Student: One glutamate stands out at this site, in the middle of a short acidic run. It belongs to the target, a cysteine-rich CPCC domain-containing protein from Paenibacillus.

The target sequence is: MKHYCPVCGFPDLDEKPYIKNSEAGSFDICPCCAFHFGYNPKHTIPEYRFSWIKNGAEWLSEEDKPNDWRLEMQLKNLGITLE

The starting minibinder, 69 residues long, is: QRRKRRRRREILKVVMIALHAMMELPEEDKKRFFKEFREIVREVVKEFGDPELEEQVEKLFERFKRKLQ

What surrounds that glutamate?

Tutor: Target Glu63 forms salt bridges with Arg5 and Arg8 on binder helix 1, and lies near Glu52 on binder helix 3. Nothing here is measured: all structures and outcomes are computed predictions. Each variant is compared with the best design so far, the reference.

Student: What does E52R do in the binder?

Tutor: It is predicted to improve binding and becomes the reference. Glu52 puts a negative charge beside target Glu63, whereas arginine rests against that residue and forms a salt bridge. Turning repulsion into attraction probably explains the gain.

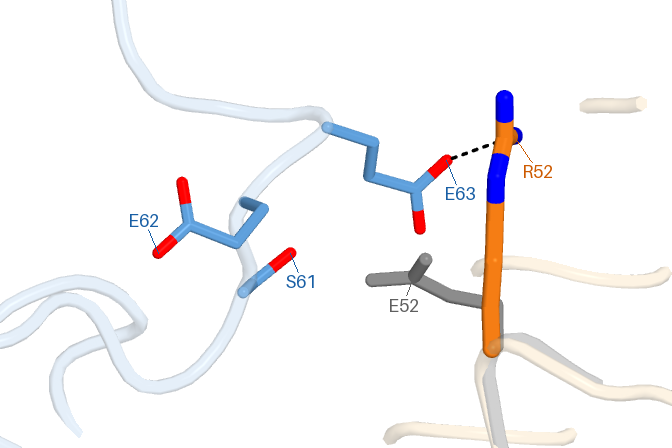
E52R with target Ser61, Glu62 and Glu63; the old side chain is gray, the new one orange and the target's residues blue. Dashes in these pictures mark polar contacts in a single prediction; the text counts only contacts that most of the models share.

Student: And V15I, on helix 1?

Tutor: It scores level with the reference, so valine stays. Neither side chain makes lasting contact with the target.

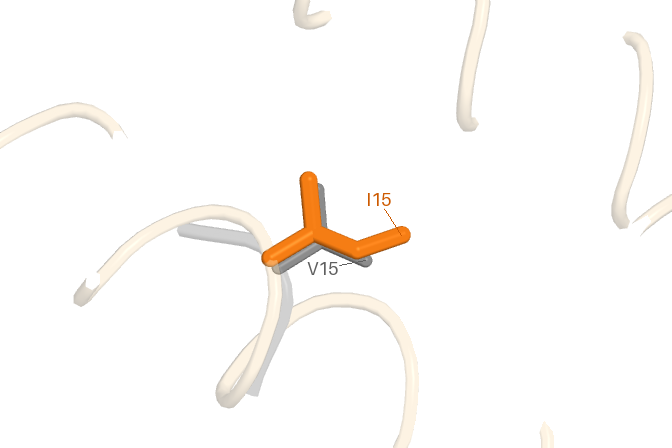
V15I, with no target residue close enough to draw.

Student: What about M16A+R63I?

Tutor: The pair is predicted to stabilize the complex and is carried forward. Binder Met16 lies against target Ile29, Ala34 and His36, while alanine only grazes Ile29 and His36. On helix 3, Ile63 gives up arginine's hydrogen bonds to the backbone of target Cys33 and Glu58.

Elsewhere, binder Arg9 gains a hydrogen bond to the target's Ile29 backbone and contact with Pro31, and binder Gln56 bonds to target Glu63, though some packing on target Leu60 disappears. Smaller side chains may let the helices settle differently, but neither substitution can be credited alone.

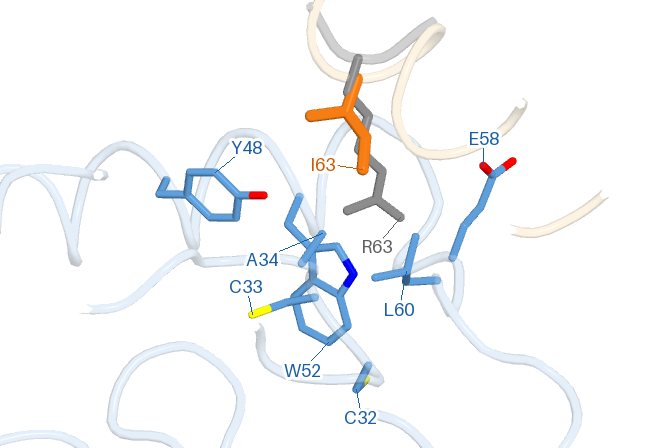
R63I with nearby target residues, including Cys33, Ala34, Tyr48 and Glu58.

Student: How does R8K fare?

Tutor: It scores below the reference and is dropped. Arg8 forms a salt bridge with target Glu63, which lysine hardly reaches. The bridges from binder Arg5 to target Asp64 and binder Arg9 to target Asp28 also go. Arginine's reach and broad charged tip seem to matter beyond the charge itself.

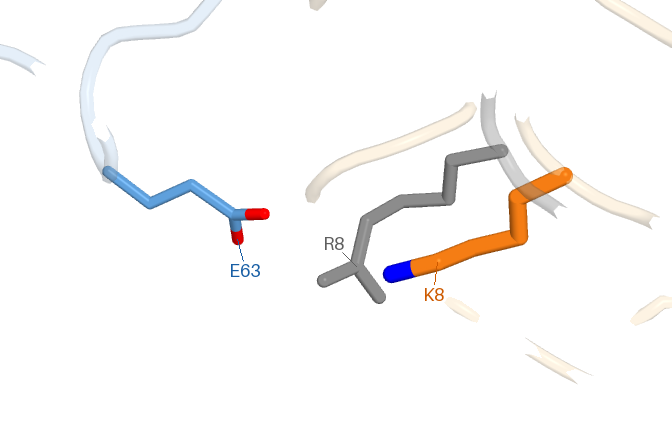
R8K with target Glu63.

Student: What happens with A16H?

Tutor: It is predicted to impair binding severely, so alanine stays. Histidine presses against target Ile29 and His36 and hydrogen-bonds to His36 and Asn40, but binder His20 loses its hold on target His36. A bulky polar group here may gain its contacts by displacing a neighbor one helical turn away.

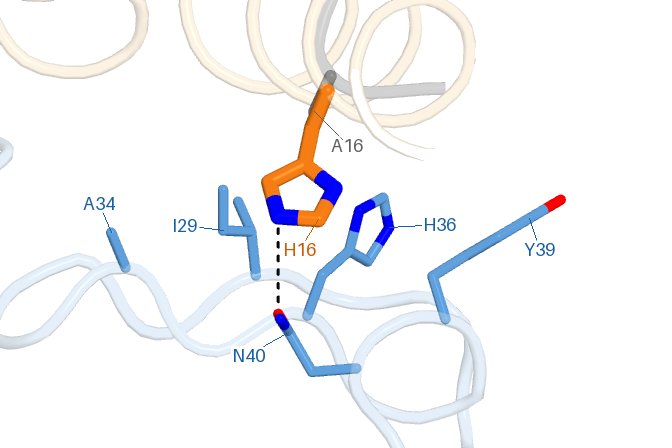
A16H with target Ile29, Ala34, His36, Tyr39 and Asn40.

Student: And R66E, near the end of helix 3?

Tutor: This variant is predicted to destabilize the complex and is set aside. Arginine leans on target Asn55, while glutamate finds no steady partner. A negative charge may also be unwelcome near target Glu58.

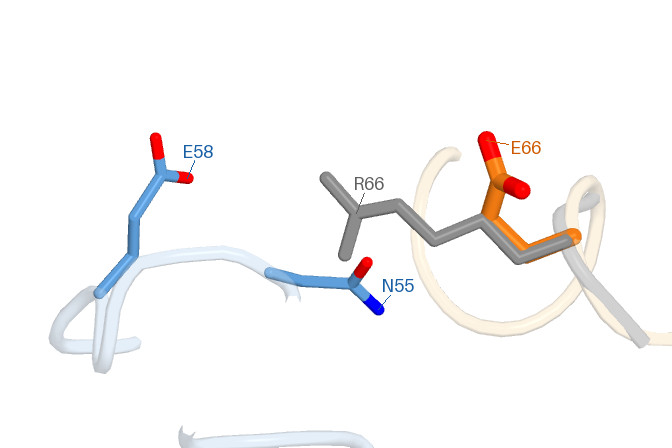
R66E with target Asn55 and Glu58.

Student: What does I17Q do on helix 1?

Tutor: Predicted binding is essentially unchanged, and isoleucine remains. Both side chains rest on target Tyr39, and glutamine adds a hydrogen bond to it. That bond may only repay the cost of taking the amide out of water.

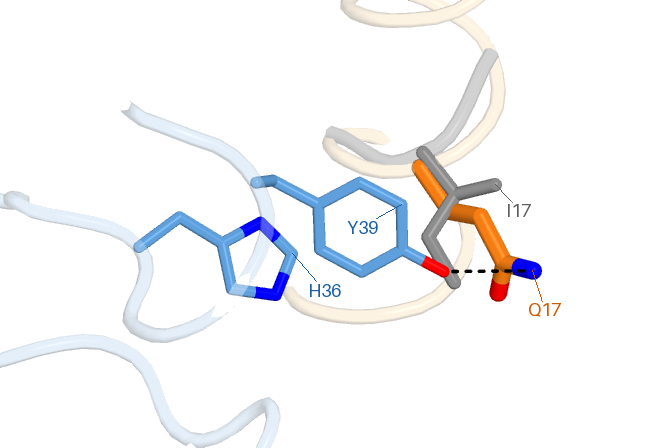
I17Q with target His36 and Tyr39.

Student: How about R66Y?

Tutor: It scores below the reference, which keeps Arg66. Tyrosine only brushes target Asn55. Since glutamate also falls short, a long, positive side chain seems to suit this position.

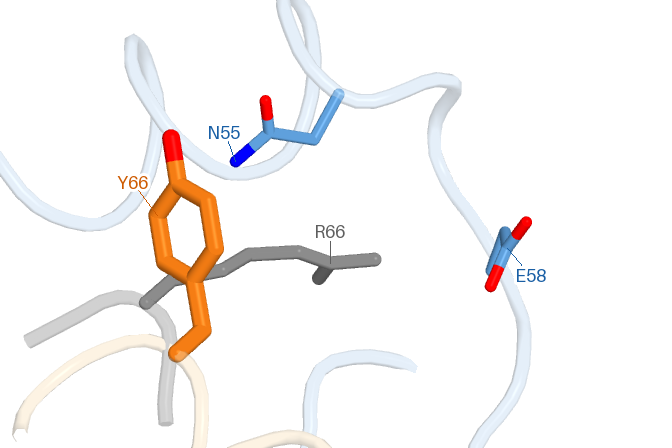
R66Y with target Asn55 and Glu58.

Student: And next door, K67A?

Tutor: It scores above the reference and is kept. Lysine just skims target Asn40 and Tyr48, and alanine has no persistent contact, so the contacts do not explain the gain.

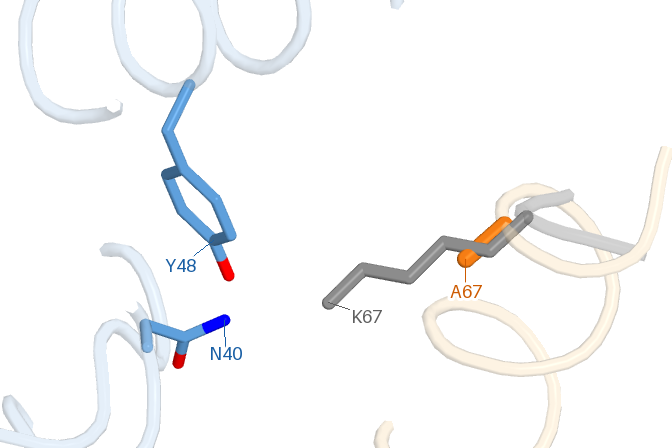
K67A with target Asn40 and Tyr48.

Student: What about E62K, on the binder's helix 3?

Tutor: It scores about the same and is not adopted here. Lysine forms a salt bridge with target Glu58, where the binder's glutamate has no stable partner. Salt bridges exposed to water often contribute little, which may apply to this one.

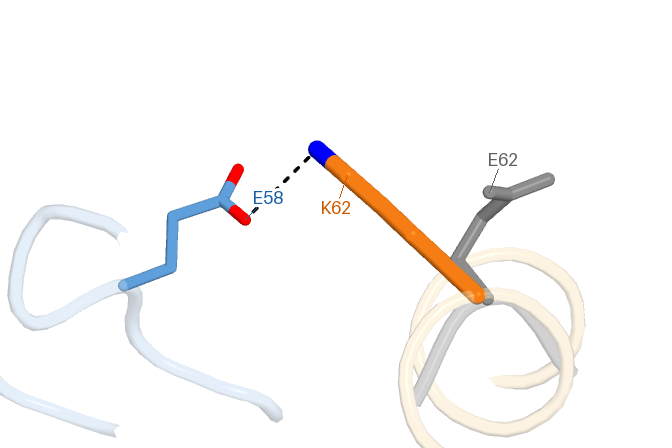
E62K with target Glu58.

Student: What does R3Y do?

Tutor: It is predicted to leave binding much as it is, so Arg3 stays. At the start of helix 1, neither residue engages the target steadily.

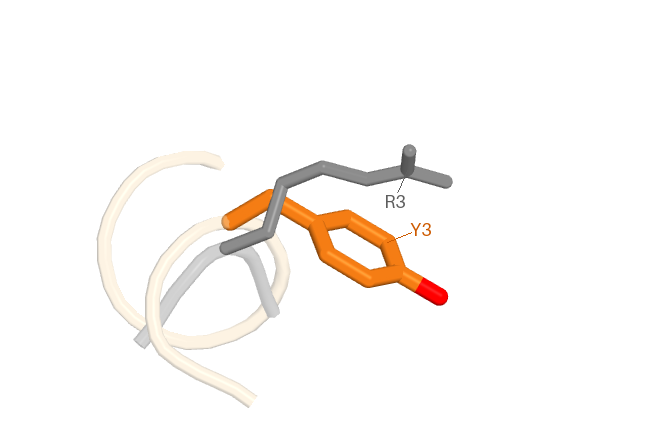
R3Y, with no target residue close enough to draw.

Student: How does R9W+L60Y fare?

Tutor: The pair is predicted to destabilize the complex greatly and is discarded. Tryptophan spreads over target Ile29, Pro31, Leu60 and Ser61, but replaces arginine's salt bridge to target Asp28 with a hydrogen bond. Binder Tyr60 lies against target Ile29, Ala34 and Leu60, where leucine makes only light contact. Binder Lys13 also loses its bridge to Asp28. The added packing apparently cannot make up for lost charge pairing, though either substitution could be responsible.

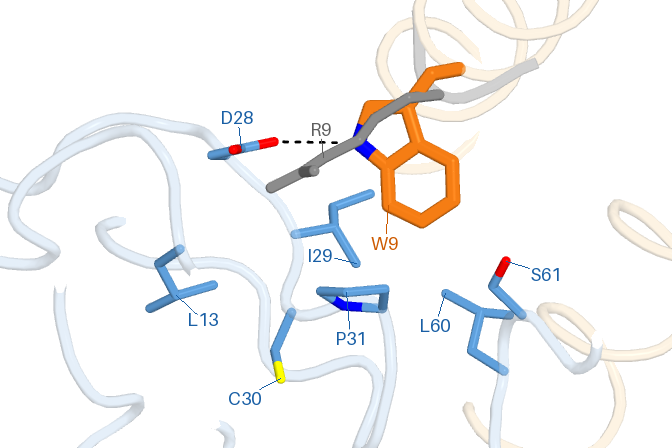
R9W with nearby target residues, including Asp28, Ile29, Pro31, Leu60 and Ser61.

Student: And V57A, on helix 3?

Tutor: It scores far below the reference, so valine is retained. Neither residue has steady target contact, and the interface offers no clear explanation. Valine may support the packing between the binder's own helices.

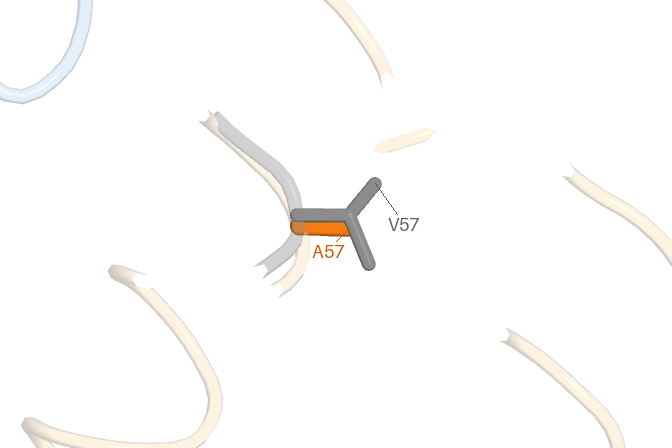
V57A, with no target residue close enough to draw.

Student: What happens with A16Q+R66S?

Tutor: Together they are predicted to impair binding sharply, and neither is kept. The binder cannot be placed reliably, so its new contacts are unknown. In the reference, Ala16 sits lightly by target Ile29 and His36, and Arg66 meets target Asn55. Earlier variants suggest both positions are sensitive, but their shares cannot be separated.

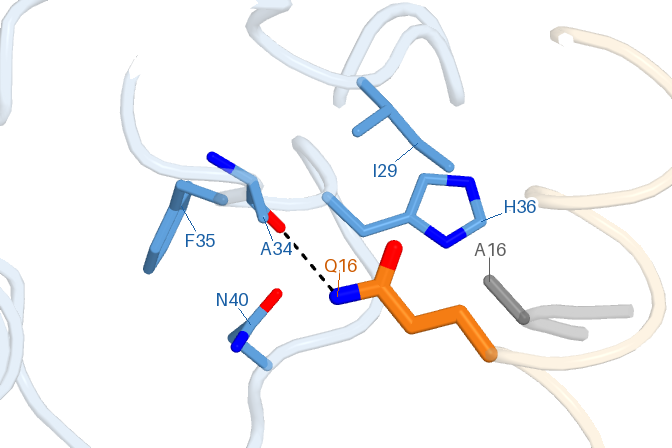
A16Q with target Ile29, Ala34, Phe35, His36 and Asn40.

Student: How about R5N?

Tutor: Asparagine is predicted to impair binding, so arginine remains. Arg5 bridges to target Glu63 and Asp64, whereas the shorter, neutral side chain scarcely meets Glu63. Binder Gln56 also loses its hydrogen bonds to target Ser61 and Glu63. This acidic patch appears to favor a positive partner with reach.

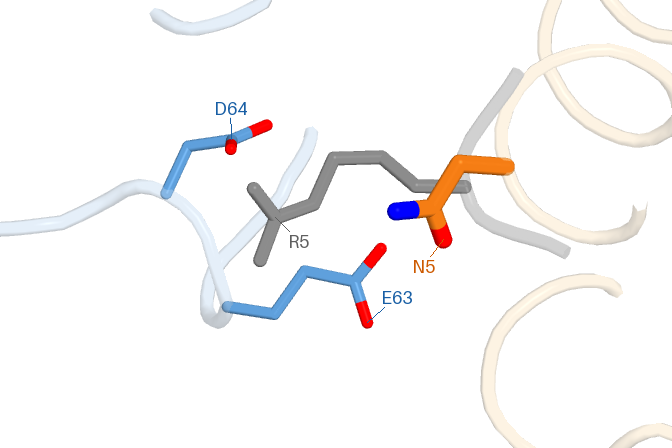
R5N with target Glu63 and Asp64.

Student: And I17L+R52Y+Q56L?

Tutor: This variant scores far below the reference and is dropped. No trustworthy arrangement of the complex emerges. Tyrosine cannot reproduce Arg52's salt bridge to target Glu63, nor leucine Gln56's side-chain hydrogen bonds to target Ser61 and Glu63. Those losses are plausible causes, but replacing Ile17 against target Tyr39 could contribute too.

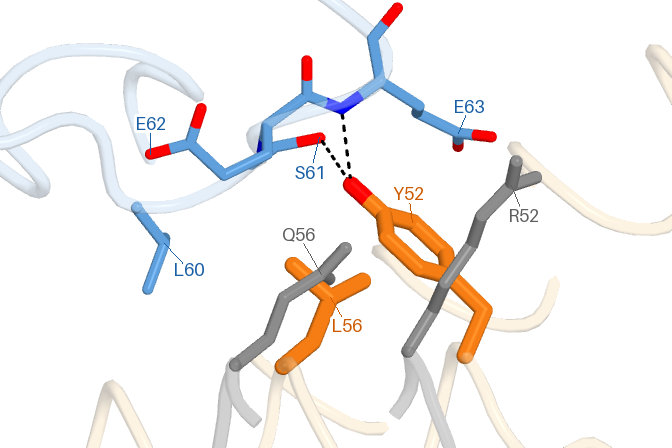
Q56L and R52Y with target Leu60, Ser61, Glu62 and Glu63.

Student: What about A18P+K59R+E62K?

Tutor: The combination is predicted to stabilize the complex and becomes the reference. On helix 3, Arg59 keeps lysine's hydrogen bond to the target's Trp59 backbone, contact with Leu60 and salt bridge with Glu62, and adds packing against that glutamate. Binder Lys62 pairs with target Glu58, although E62K alone makes no clear difference. On helix 1, Pro18, like alanine, has no steady target contact. Proline usually strains helices, and its separate effect is unknown, as is that of Arg59.

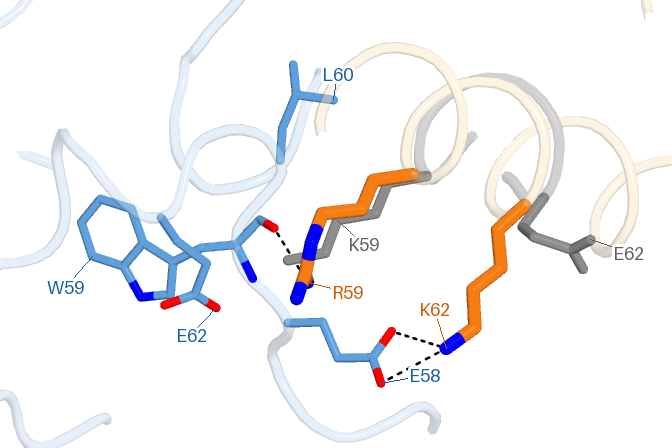
K59R and E62K with target Glu58, Trp59, Leu60 and Glu62.

Student: Which design is best overall?

Tutor: That one, carrying M16A+A18P+E52R+K59R+E62K+R63I+K67A. It scores far above the start, and its interface is predicted with confidence.

Its sequence is: QRRKRRRRREILKVVAIPLHAMMELPEEDKKRFFKEFREIVREVVKEFGDPRLEEQVERLFKIFKRALQ

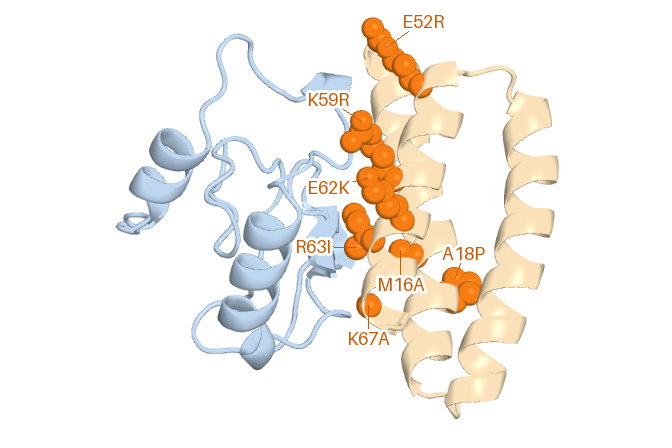
The whole final complex, with the target pale blue, the binder pale orange and side chains that differ from the start as orange spheres.

Student: So what does this target want from a binder?

Tutor: The predictions favor long, positive side chains facing its acidic residues: binder Arg5, Arg8 and Arg52 around target Glu63, Arg9 and Lys13 at target Asp28, Arg59 at target Glu62, and Arg66 by target Asn55 and Glu58. Binder Gln56 supplies hydrogen bonds to target Ser61 and Glu63.

Away from the charges, binder His20 holds target His36 and Tyr39, and position 17 accepts isoleucine or glutamine against that tyrosine. Binder Leu12 and Leu60 cover target Leu60. The predictions also favor alanine at binder positions 16 and 67, and keeping Val57.

They disfavor acidic residues at binder positions 52 and 66, shorter replacements for Arg5 or Arg8, bulky polar groups at 16, and extra aromatic packing that comes at the expense of the salt bridges to target Asp28.